Client: The target is a dirigent protein from the olive tribe, Oleeae, possibly a single domain: MHIFIQDEVGDANPTVWEVARSNITSTSPTSFGQVRVLDNLLTVGPDRNSQRVGRAQGLIAFADLQESTLTMNLNFVFTSGQYNGSTLCMLGRNPLGNQYRELAIVGGTGVF

The starting nanobody is: QVQLQESGGGLVQAGGSLRLSCTASGRTSSIYVMGWFRQAPGKDREFVAAIKWSSGRTDNAGSVKGRFTISRDNAKNTVYLQMNSLKPEDTAVYYCAARFFFGSRRESDYQYWGQGTQVTVSS

Backbone model:
């Protein structure tokens, strides 16, 4: 299964919102302590106009003092297509400096 | 970990053109979106344009749509802002910024910033 989380380049109606930051976040080279919540479109292909299948929802935070790295807790909520009504739960570390990153799927509901 | 350096600012007459450049150095493999913001005297910093690094997909603020074009050269780690049909209200300090993950037009979603380059449009 391959799914794509679509991001907004500069959308006036953002789906990613900062909800907290530390006193050091603005001077931290790794943005340490910044927390965001997000609700982003899931599609079957890399093209934003490909079939919509659901939403990626949850929170991300910069949680490494040395490297730009996110801790991520996302639910993939399927609202159409072959997985409609199911979810996947992702919890992991996303080191943004790496070209490829692997994050765990720690659970699911429905057909998963 | 990423440093951004703007260039190409200056004084230009209304109706003229100017091209800004921004070169990224350091750990540039993590750049997801590059963008331009501007701040006029006494005003909040505002979004101008952004480009997704991998796909080249762009977005422009309504006030500059059709006049400004953002582009990139991934081999040089450089983003450009071509500014045409300049107006006095385009006078501002222009900042290059980099976003490392999902986000929005808001400046708080950009992790790295240049020092800014002055653009002055005379009437």
């Amino acid at each position: 299964m391959h799914i794509f989380i679509q991001d907004e380049v500069g959308d006036a109606n953002p789906t990613v919102w900062e909800v907290a930051r530390s006193n050091i976040t603005s001077t931290s080279p790794t943005s340490f302590g910044q927390v965001r919540v997000l609700d982003n479109l899931l599609t079957v292909g890399p093209d934003r106009n490909s079939q919509r299948v659901g939403r990626a929802q949850g929170l991300i935070a910069f949680a490494d003092l040395q490297e730009s790295t996110l801790t991520m807790n996302l639910n993939f909520v399927f609202t159409s297509g072959q997985y409609n009504g199911s979810t996947l739960c992702m919890l992991g570390r996303n080191p943004l400096g790496n070209q490829y990153r692997e994050l765990a799927i720690v659970g699911g509901t429905g057909v998963f | 970990q990423v440093q951004l350096q703007e260039s190409g600012g200056g004084l230009v007459q209304a109706g003229g053109s100017l091209r800004l450049s921004c070169t990224a150095s350091g750990r540039t493999s993590s750049i997801y979106v590059m963008g331009w913001f501007r701040q006029a005297p006494g005003k909040d910093r505002e979004f101008v344009a952004a480009i997704k690094w991998s796909s080249g997909r762009t977005d422009n603020a309504g006030s500059v749509k059709g006049r400004f074009t953002i582009s990139r050269d991934n081999a040089k780690n450089t983003v450009y802002l071509q500014m045409n049909s300049l107006k006095p209200e385009d006078t501002a300090v222009y900042y290059c910024a980099a976003r490392f993950f999902f986000g929005s037009r808001r400046e708080s979603d950009y992790q790295y910033w240049g020092q800014g380059t002055q653009v002055t449009v005379s009437s």

Where do they meet?

Consultant: Every structure here is modelled, and every verdict on binding is a prediction from that model, not a measurement. Numbering is sequential along each chain, without an antibody scheme.

The binder's CDR3 lies across target strands bearing hydrophobic Ile5, Ile60, Phe62, Leu70 and Met72, with Leu96 on a nearby loop. The site also includes the target's charged Glu18 and Arg36, and its loop from Asp7 to Pro14. Each variant is compared with the reference, the best design so far.

Client: What does Gly103Leu do in CDR3?

Consultant: It is predicted to bind more weakly. The glycine backbone hydrogen-bonds to target Asp7, and leucine may not fit there, though the variant cannot be placed reliably.

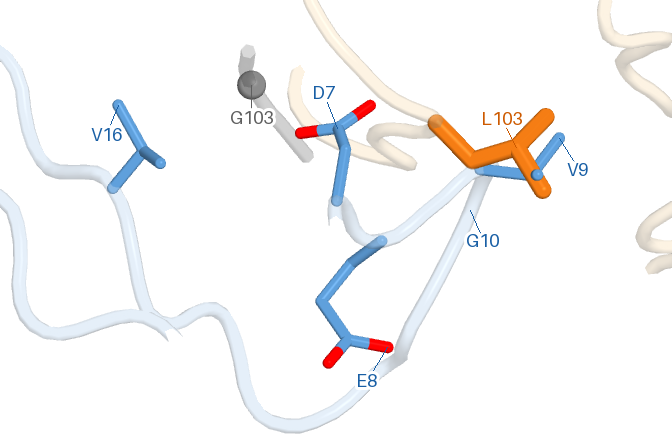
Gly103Leu overlaid on the reference pose, with the old residue gray, the new orange, and target Asp7 to Gly10 and Val16 blue. Only one of the repeated predictions is pictured each time, with dashes for its possible hydrogen bonds; some don't hold up in repeat predictions, and the text doesn't count them.

Client: And Ser29Pro, in CDR1?

Consultant: Predicted binding is about the same. A hydrogen bond to the target's Gly97 backbone gives way to packing against its Gln99, apparently an even trade. Serine stays.

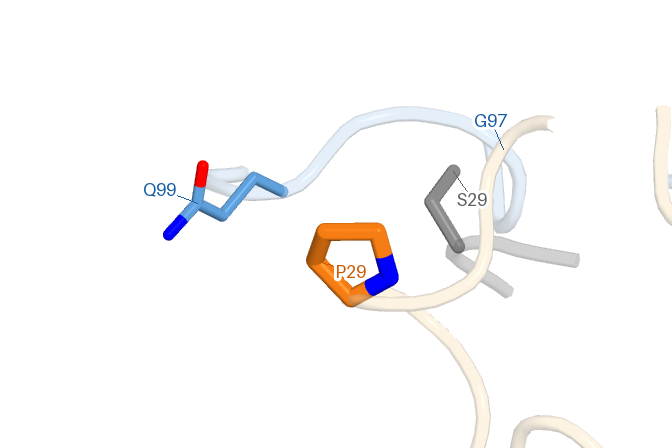
Ser29Pro beside target Gly97 and Gln99.

Client: What about Arg99Gln, in CDR3?

Consultant: That is expected to hurt. Arginine forms a salt bridge with target Asp7, which neutral glutamine cannot reproduce. That is a plausible cause, although the variant's placement is uncertain.

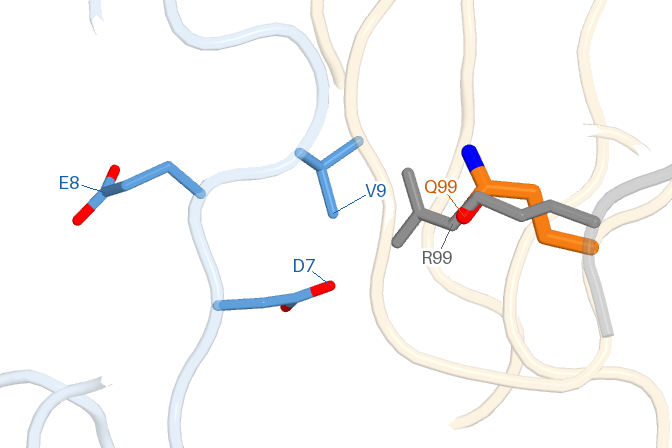
Arg99Gln near target Asp7, Glu8 and Val9.

Client: How does the neighboring Phe100Ile fare?

Consultant: It is predicted to bind more tightly and becomes the reference. Phenylalanine touches target Ser68 and Leu96; isoleucine keeps only Leu96, while binder Arg57 gains contact with target Val9. The smaller hydrophobe may let the loop settle better.

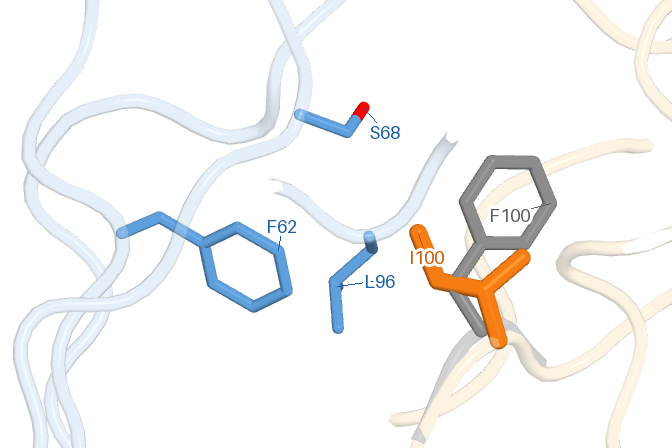
Phe100Ile with target Phe62, Ser68 and Leu96.

Client: And Ser108Gly, further along CDR3?

Consultant: The modelled interface is essentially unchanged, so serine stays. The hydrogen bond to target Gln34 uses the binder's backbone and survives removal of the side chain.

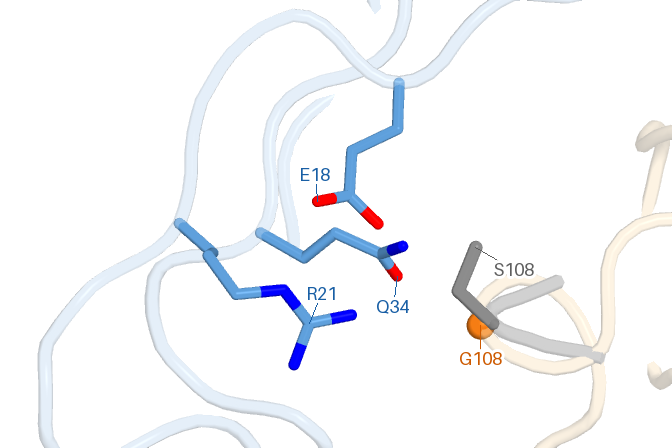
Ser108Gly near target Glu18, Arg21 and Gln34.

Client: What if Ile100Phe comes with Arg105Pro, both in CDR3?

Consultant: The pair is computed to be neutral and is not kept. Phenylalanine still meets target Leu96. Proline loses arginine's hydrogen bond to the target's Gly10 backbone but adds packing against its Asp11 and Pro14, while binder Gly103 loses its bond to target Asp7. Gains and losses may cancel.

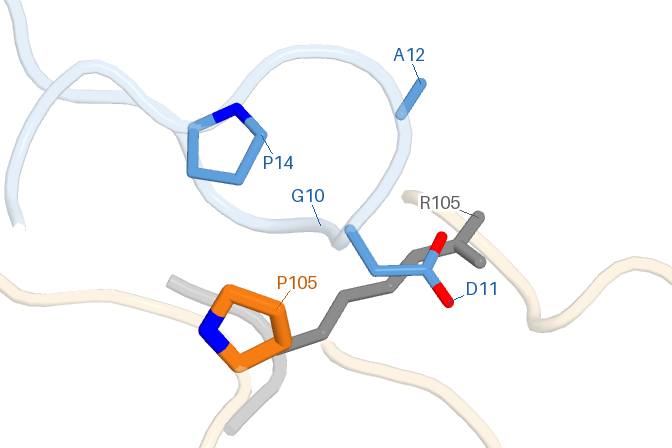
Arg105Pro with target Gly10, Asp11, Ala12 and Pro14.

Client: How about Gly103Ala with Tyr112Phe, at the end of CDR3?

Consultant: This is expected to be a much weaker binder, with no dependable pose. Alanine may crowd the backbone's approach to target Asp7, and phenylalanine lacks the hydroxyl that can bond to target Ser68. Either could be responsible.

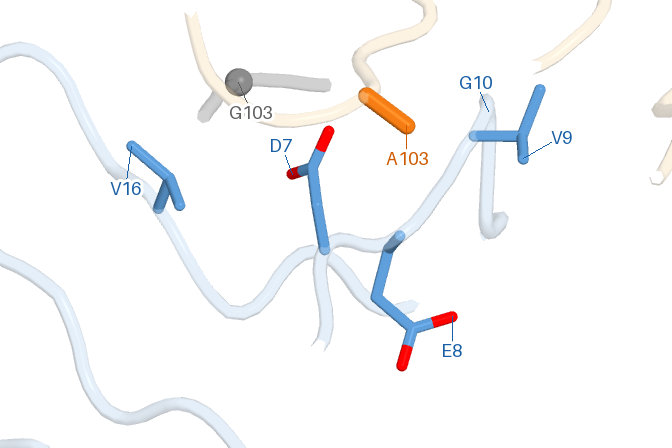
Gly103Ala overlaid on the reference pose, near target Asp7 to Gly10 and Val16.

Client: Back in CDR1, what does Ser29Thr do?

Consultant: Predicted binding hardly changes, and the reference stands. Both small polar residues merely graze target Gly97.

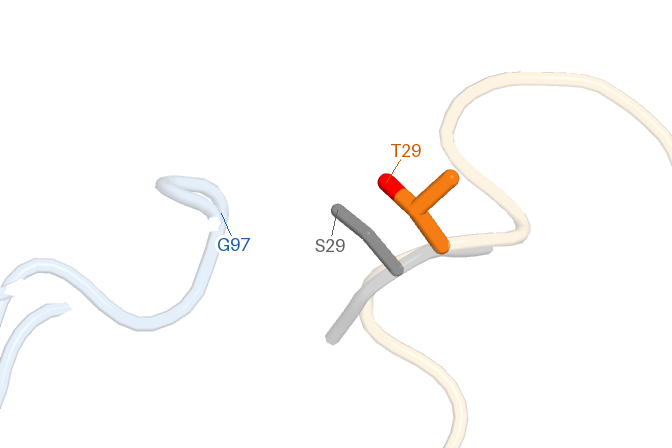
Ser29Thr beside target Gly97.

Client: And Tyr110Leu with Tyr112Phe, in CDR3?

Consultant: The modelled interface deteriorates sharply, leaving no trustworthy pose. Binder Tyr110 only brushes target Val9 but might support the loop's shape, while Tyr112 hydrogen-bonds to target Ser68. Tyr112Phe is again a suspect, though not tested alone.

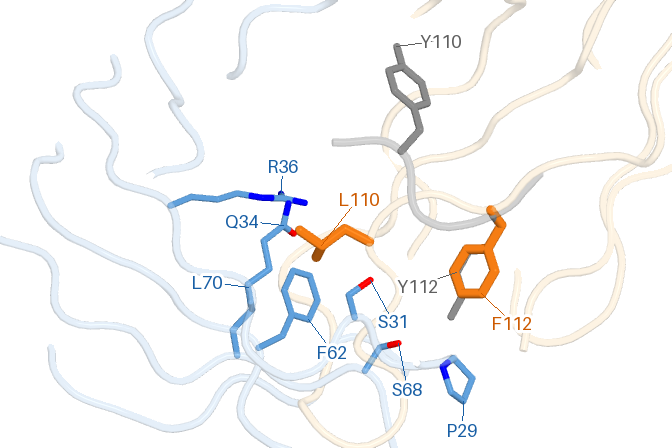
Tyr110Leu and Tyr112Phe overlaid on the reference pose, near target Pro29, Arg36, Phe62 and Ser68.

Client: What happens with Phe102Trp, in CDR3?

Consultant: It is computed to be favorable and is carried forward. Tryptophan retains the packing against target Ile5 and Asp7 and the backbone bond to Arg36, and also reaches target Leu38, Met72 and Leu74. Its larger ring probably fills spare hydrophobic space. Target Asp7 meanwhile trades bonds with binder Arg99 and Gly103 for bonds with Tyr32 and Lys52.

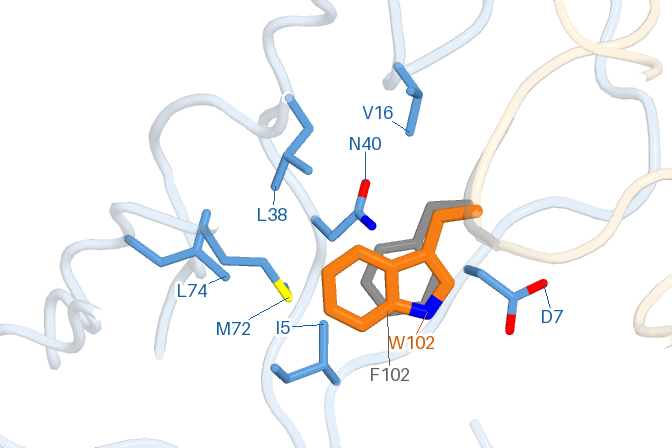
Phe102Trp among target Ile5, Asp7, Leu38, Met72 and Leu74.

Client: And Asp109Met with Gln111Asp, in the same loop?

Consultant: The modelled interface improves, making this the reference. Binder Asp109 pairs with target Arg36 but sits near the like-charged Glu18. Methionine keeps the backbone bond to Arg36 and lies against target Val16, Trp17 and Glu18. At position 111, where glutamine makes little contact, aspartate takes over the Arg36 salt bridge and hydrogen-bonds to target Ser31.

Moving the charge plausibly preserves attraction while relieving repulsion, though neither substitution is isolated. Target Asp7 also returns to binder Arg99 and Gly103.

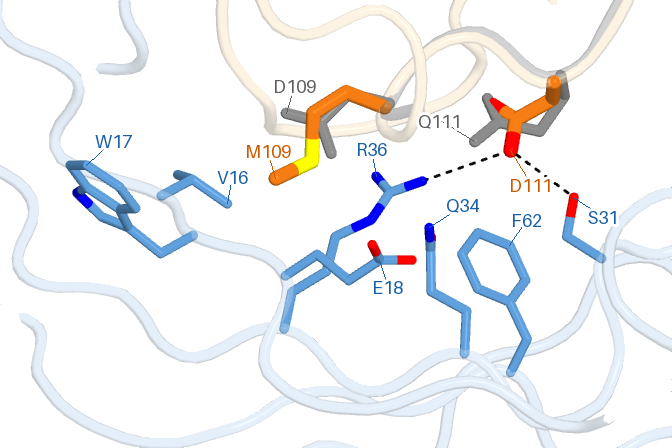
Asp109Met and Gln111Asp with target Val16, Trp17, Glu18, Ser31 and Arg36.

Client: What about Ile51Leu and Arg57Thr, in CDR2?

Consultant: They are expected to make little difference and are not kept. Either residue at 51 scarcely reaches target Val9. Threonine keeps arginine's Val9 contact and removes a positive charge near target Arg48, so that repulsion seems minor.

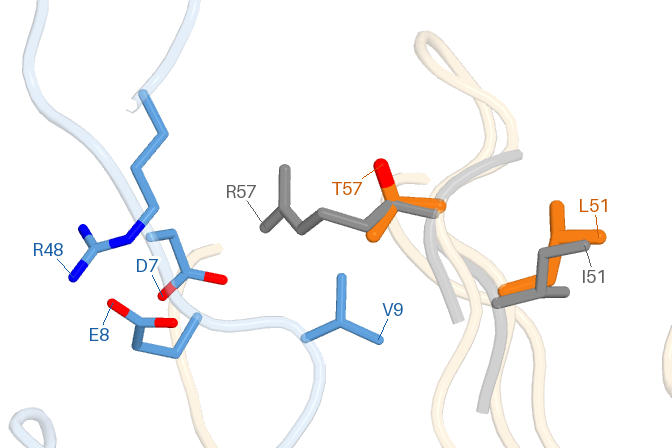
Ile51Leu and Arg57Thr near target Val9 and Arg48.

Client: How do Phe101Ile and Ser108Asn fare in CDR3?

Consultant: This variant is expected to be a stronger binder, and both carry forward. Isoleucine keeps target Ile60, Leu70 and Leu96 and exchanges Met72 for Phe62, while binder Trp102 gains target Ile60. Asparagine preserves serine's bonds to target Glu18 and Gln34 and adds packing against Glu18. A closer fit at either position could explain the gain.

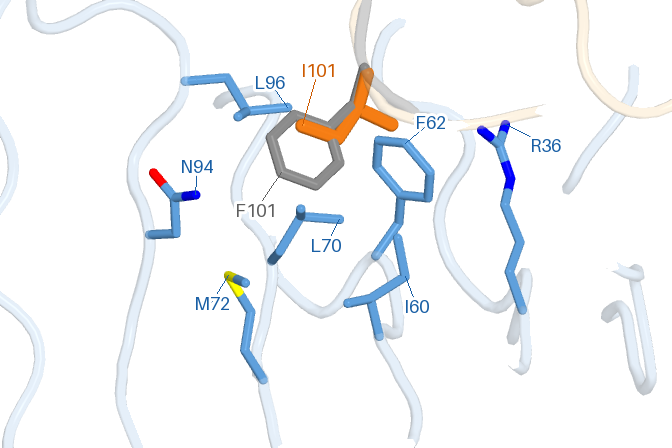
Phe101Ile among target Ile60, Phe62, Leu70, Met72 and Leu96.

Client: And Asn108Pro with Met109Glu?

Consultant: Together they are computed to be strongly unfavorable. Proline loses the hydrogen bond and packing with target Glu18. Glutamate bonds to that residue's backbone but gives up methionine's packing along target Val16 to Glu18. Returning a negative charge here may add to the cost.

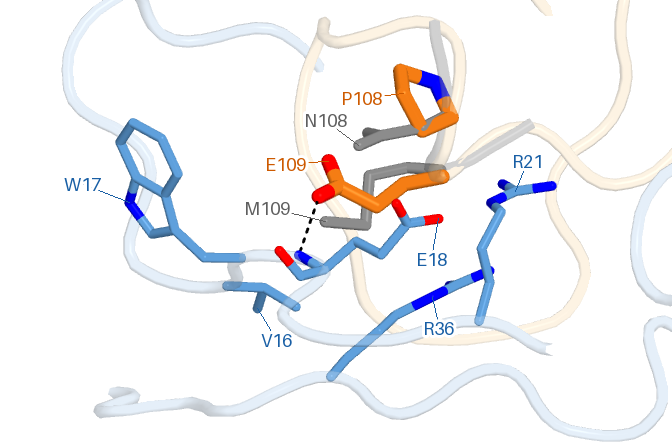
Asn108Pro and Met109Glu near target Val16, Trp17, Glu18 and Arg36.

Client: What does Ser104Thr do, midway along CDR3?

Consultant: It is predicted to bind much more weakly. Serine rests against target Pro14, and threonine adds Asp11 and Val16. However, binder Arg99 loses its bond to the target's Glu8 backbone, and binder Phe47 and Arg105 lose packing against target Gly10. The extra methyl may disturb how the loops meet, but the contacts do not fully explain so large a drop.

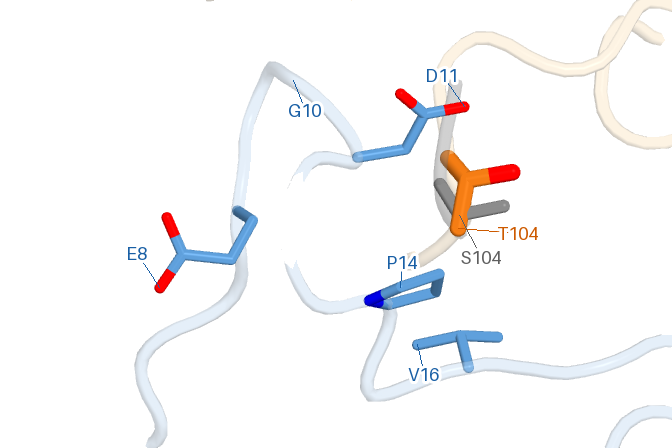
Ser104Thr with target Glu8, Gly10, Asp11, Pro14 and Val16.

Client: What about Ile100Phe with Arg105Phe?

Consultant: That is expected to hurt badly, and no reliable pose emerges. In the reference, Ile100 touches target Phe62 and Leu96, while Arg105 bonds to the target's Gly10 backbone and touches its Ala12. Rigid rings may fit poorly. Losing arginine alone is a doubtful explanation, since the earlier pair with proline is tolerated.

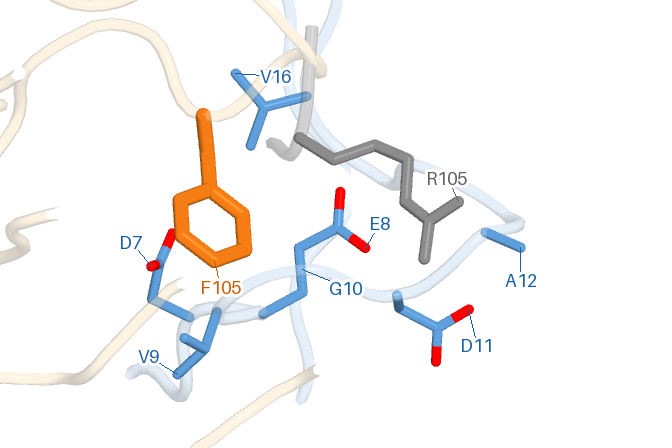
Arg105Phe overlaid on the reference pose, near target Asp7 to Ala12 and Val16.

Client: And Val33Arg in CDR1, with Gly103Trp?

Consultant: The modelled interface deteriorates greatly, and the new contacts are uncertain. Valine lies at the fringe of target Asp7 and Val9, while glycine bonds to Asp7. Crowding at 103 would fit the other variants there, but arginine may contribute.

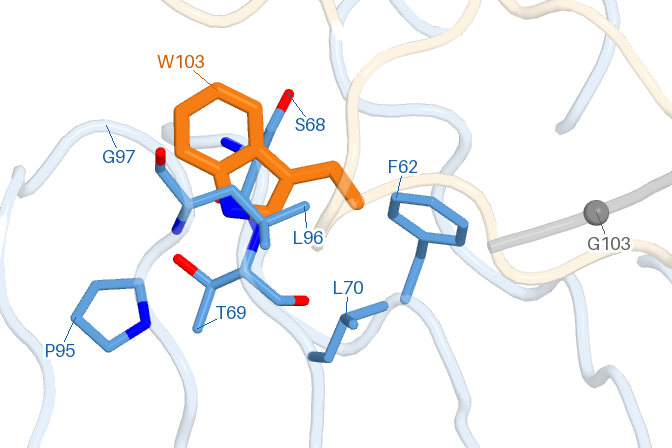
Gly103Trp overlaid on the reference pose, with target Phe62, Ser68, Leu70 and Leu96.

Client: How does Met109Trp fare?

Consultant: It is expected to be a far weaker binder and cannot be placed with confidence. Flexible methionine fits against target Val16, Trp17, Glu18 and Arg36, where a broad, rigid ring probably cannot.

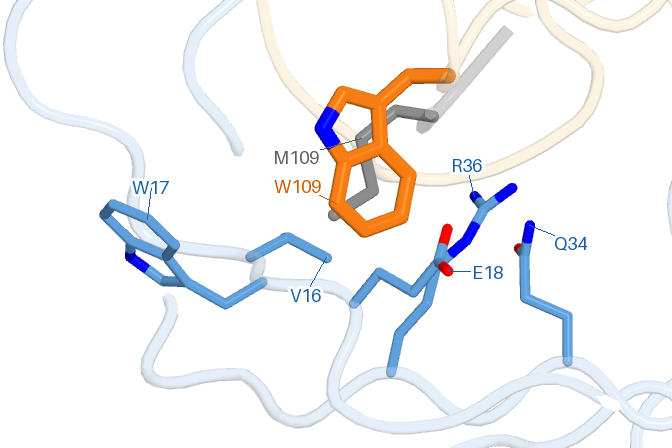
Met109Trp near target Val16, Trp17, Glu18 and Arg36.

Client: Which design is best overall?

Consultant: The one combining Phe100Ile, Phe101Ile, Phe102Trp, Ser108Asn, Asp109Met and Gln111Asp. It is predicted to bind far more tightly than the start, with moderate confidence in its interface.

Its sequence is: QVQLQESGGGLVQAGGSLRLSCTASGRTSSIYVMGWFRQAPGKDREFVAAIKWSSGRTDNAGSVKGRFTISRDNAKNTVYLQMNSLKPEDTAVYYCAARIIWGSRRENMYDYWGQGTQVTVSS

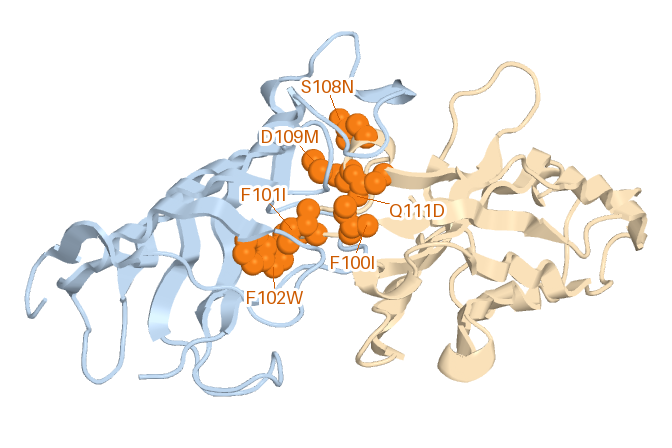
The final complex, with the target pale blue, the binder pale orange and the substituted side chains as orange spheres.

Client: So what does this target want from a binder?

Consultant: The predictions favor an interface carried by CDR3, with hydrophobes sized to their positions: isoleucines at 100 and 101 against target Phe62 and Leu96, tryptophan at 102 reaching target Leu38, Met72 and Leu74, and flexible methionine at 109. Around these, they favor binder Arg99 pairing with target Asp7, Asp111 with target Arg36, and Asn108 bonding to target Glu18. Binder positions 29, 51 and 57 appear tolerant of the substitutions tried.

They also favor keeping binder Gly103 and Ser104 small and, less certainly, retaining Tyr110 and Tyr112. They argue against glutamine at 99, tryptophan at 109 and, on the evidence of paired substitutions, phenylalanine at 105 or a negative charge at 109 beside target Glu18.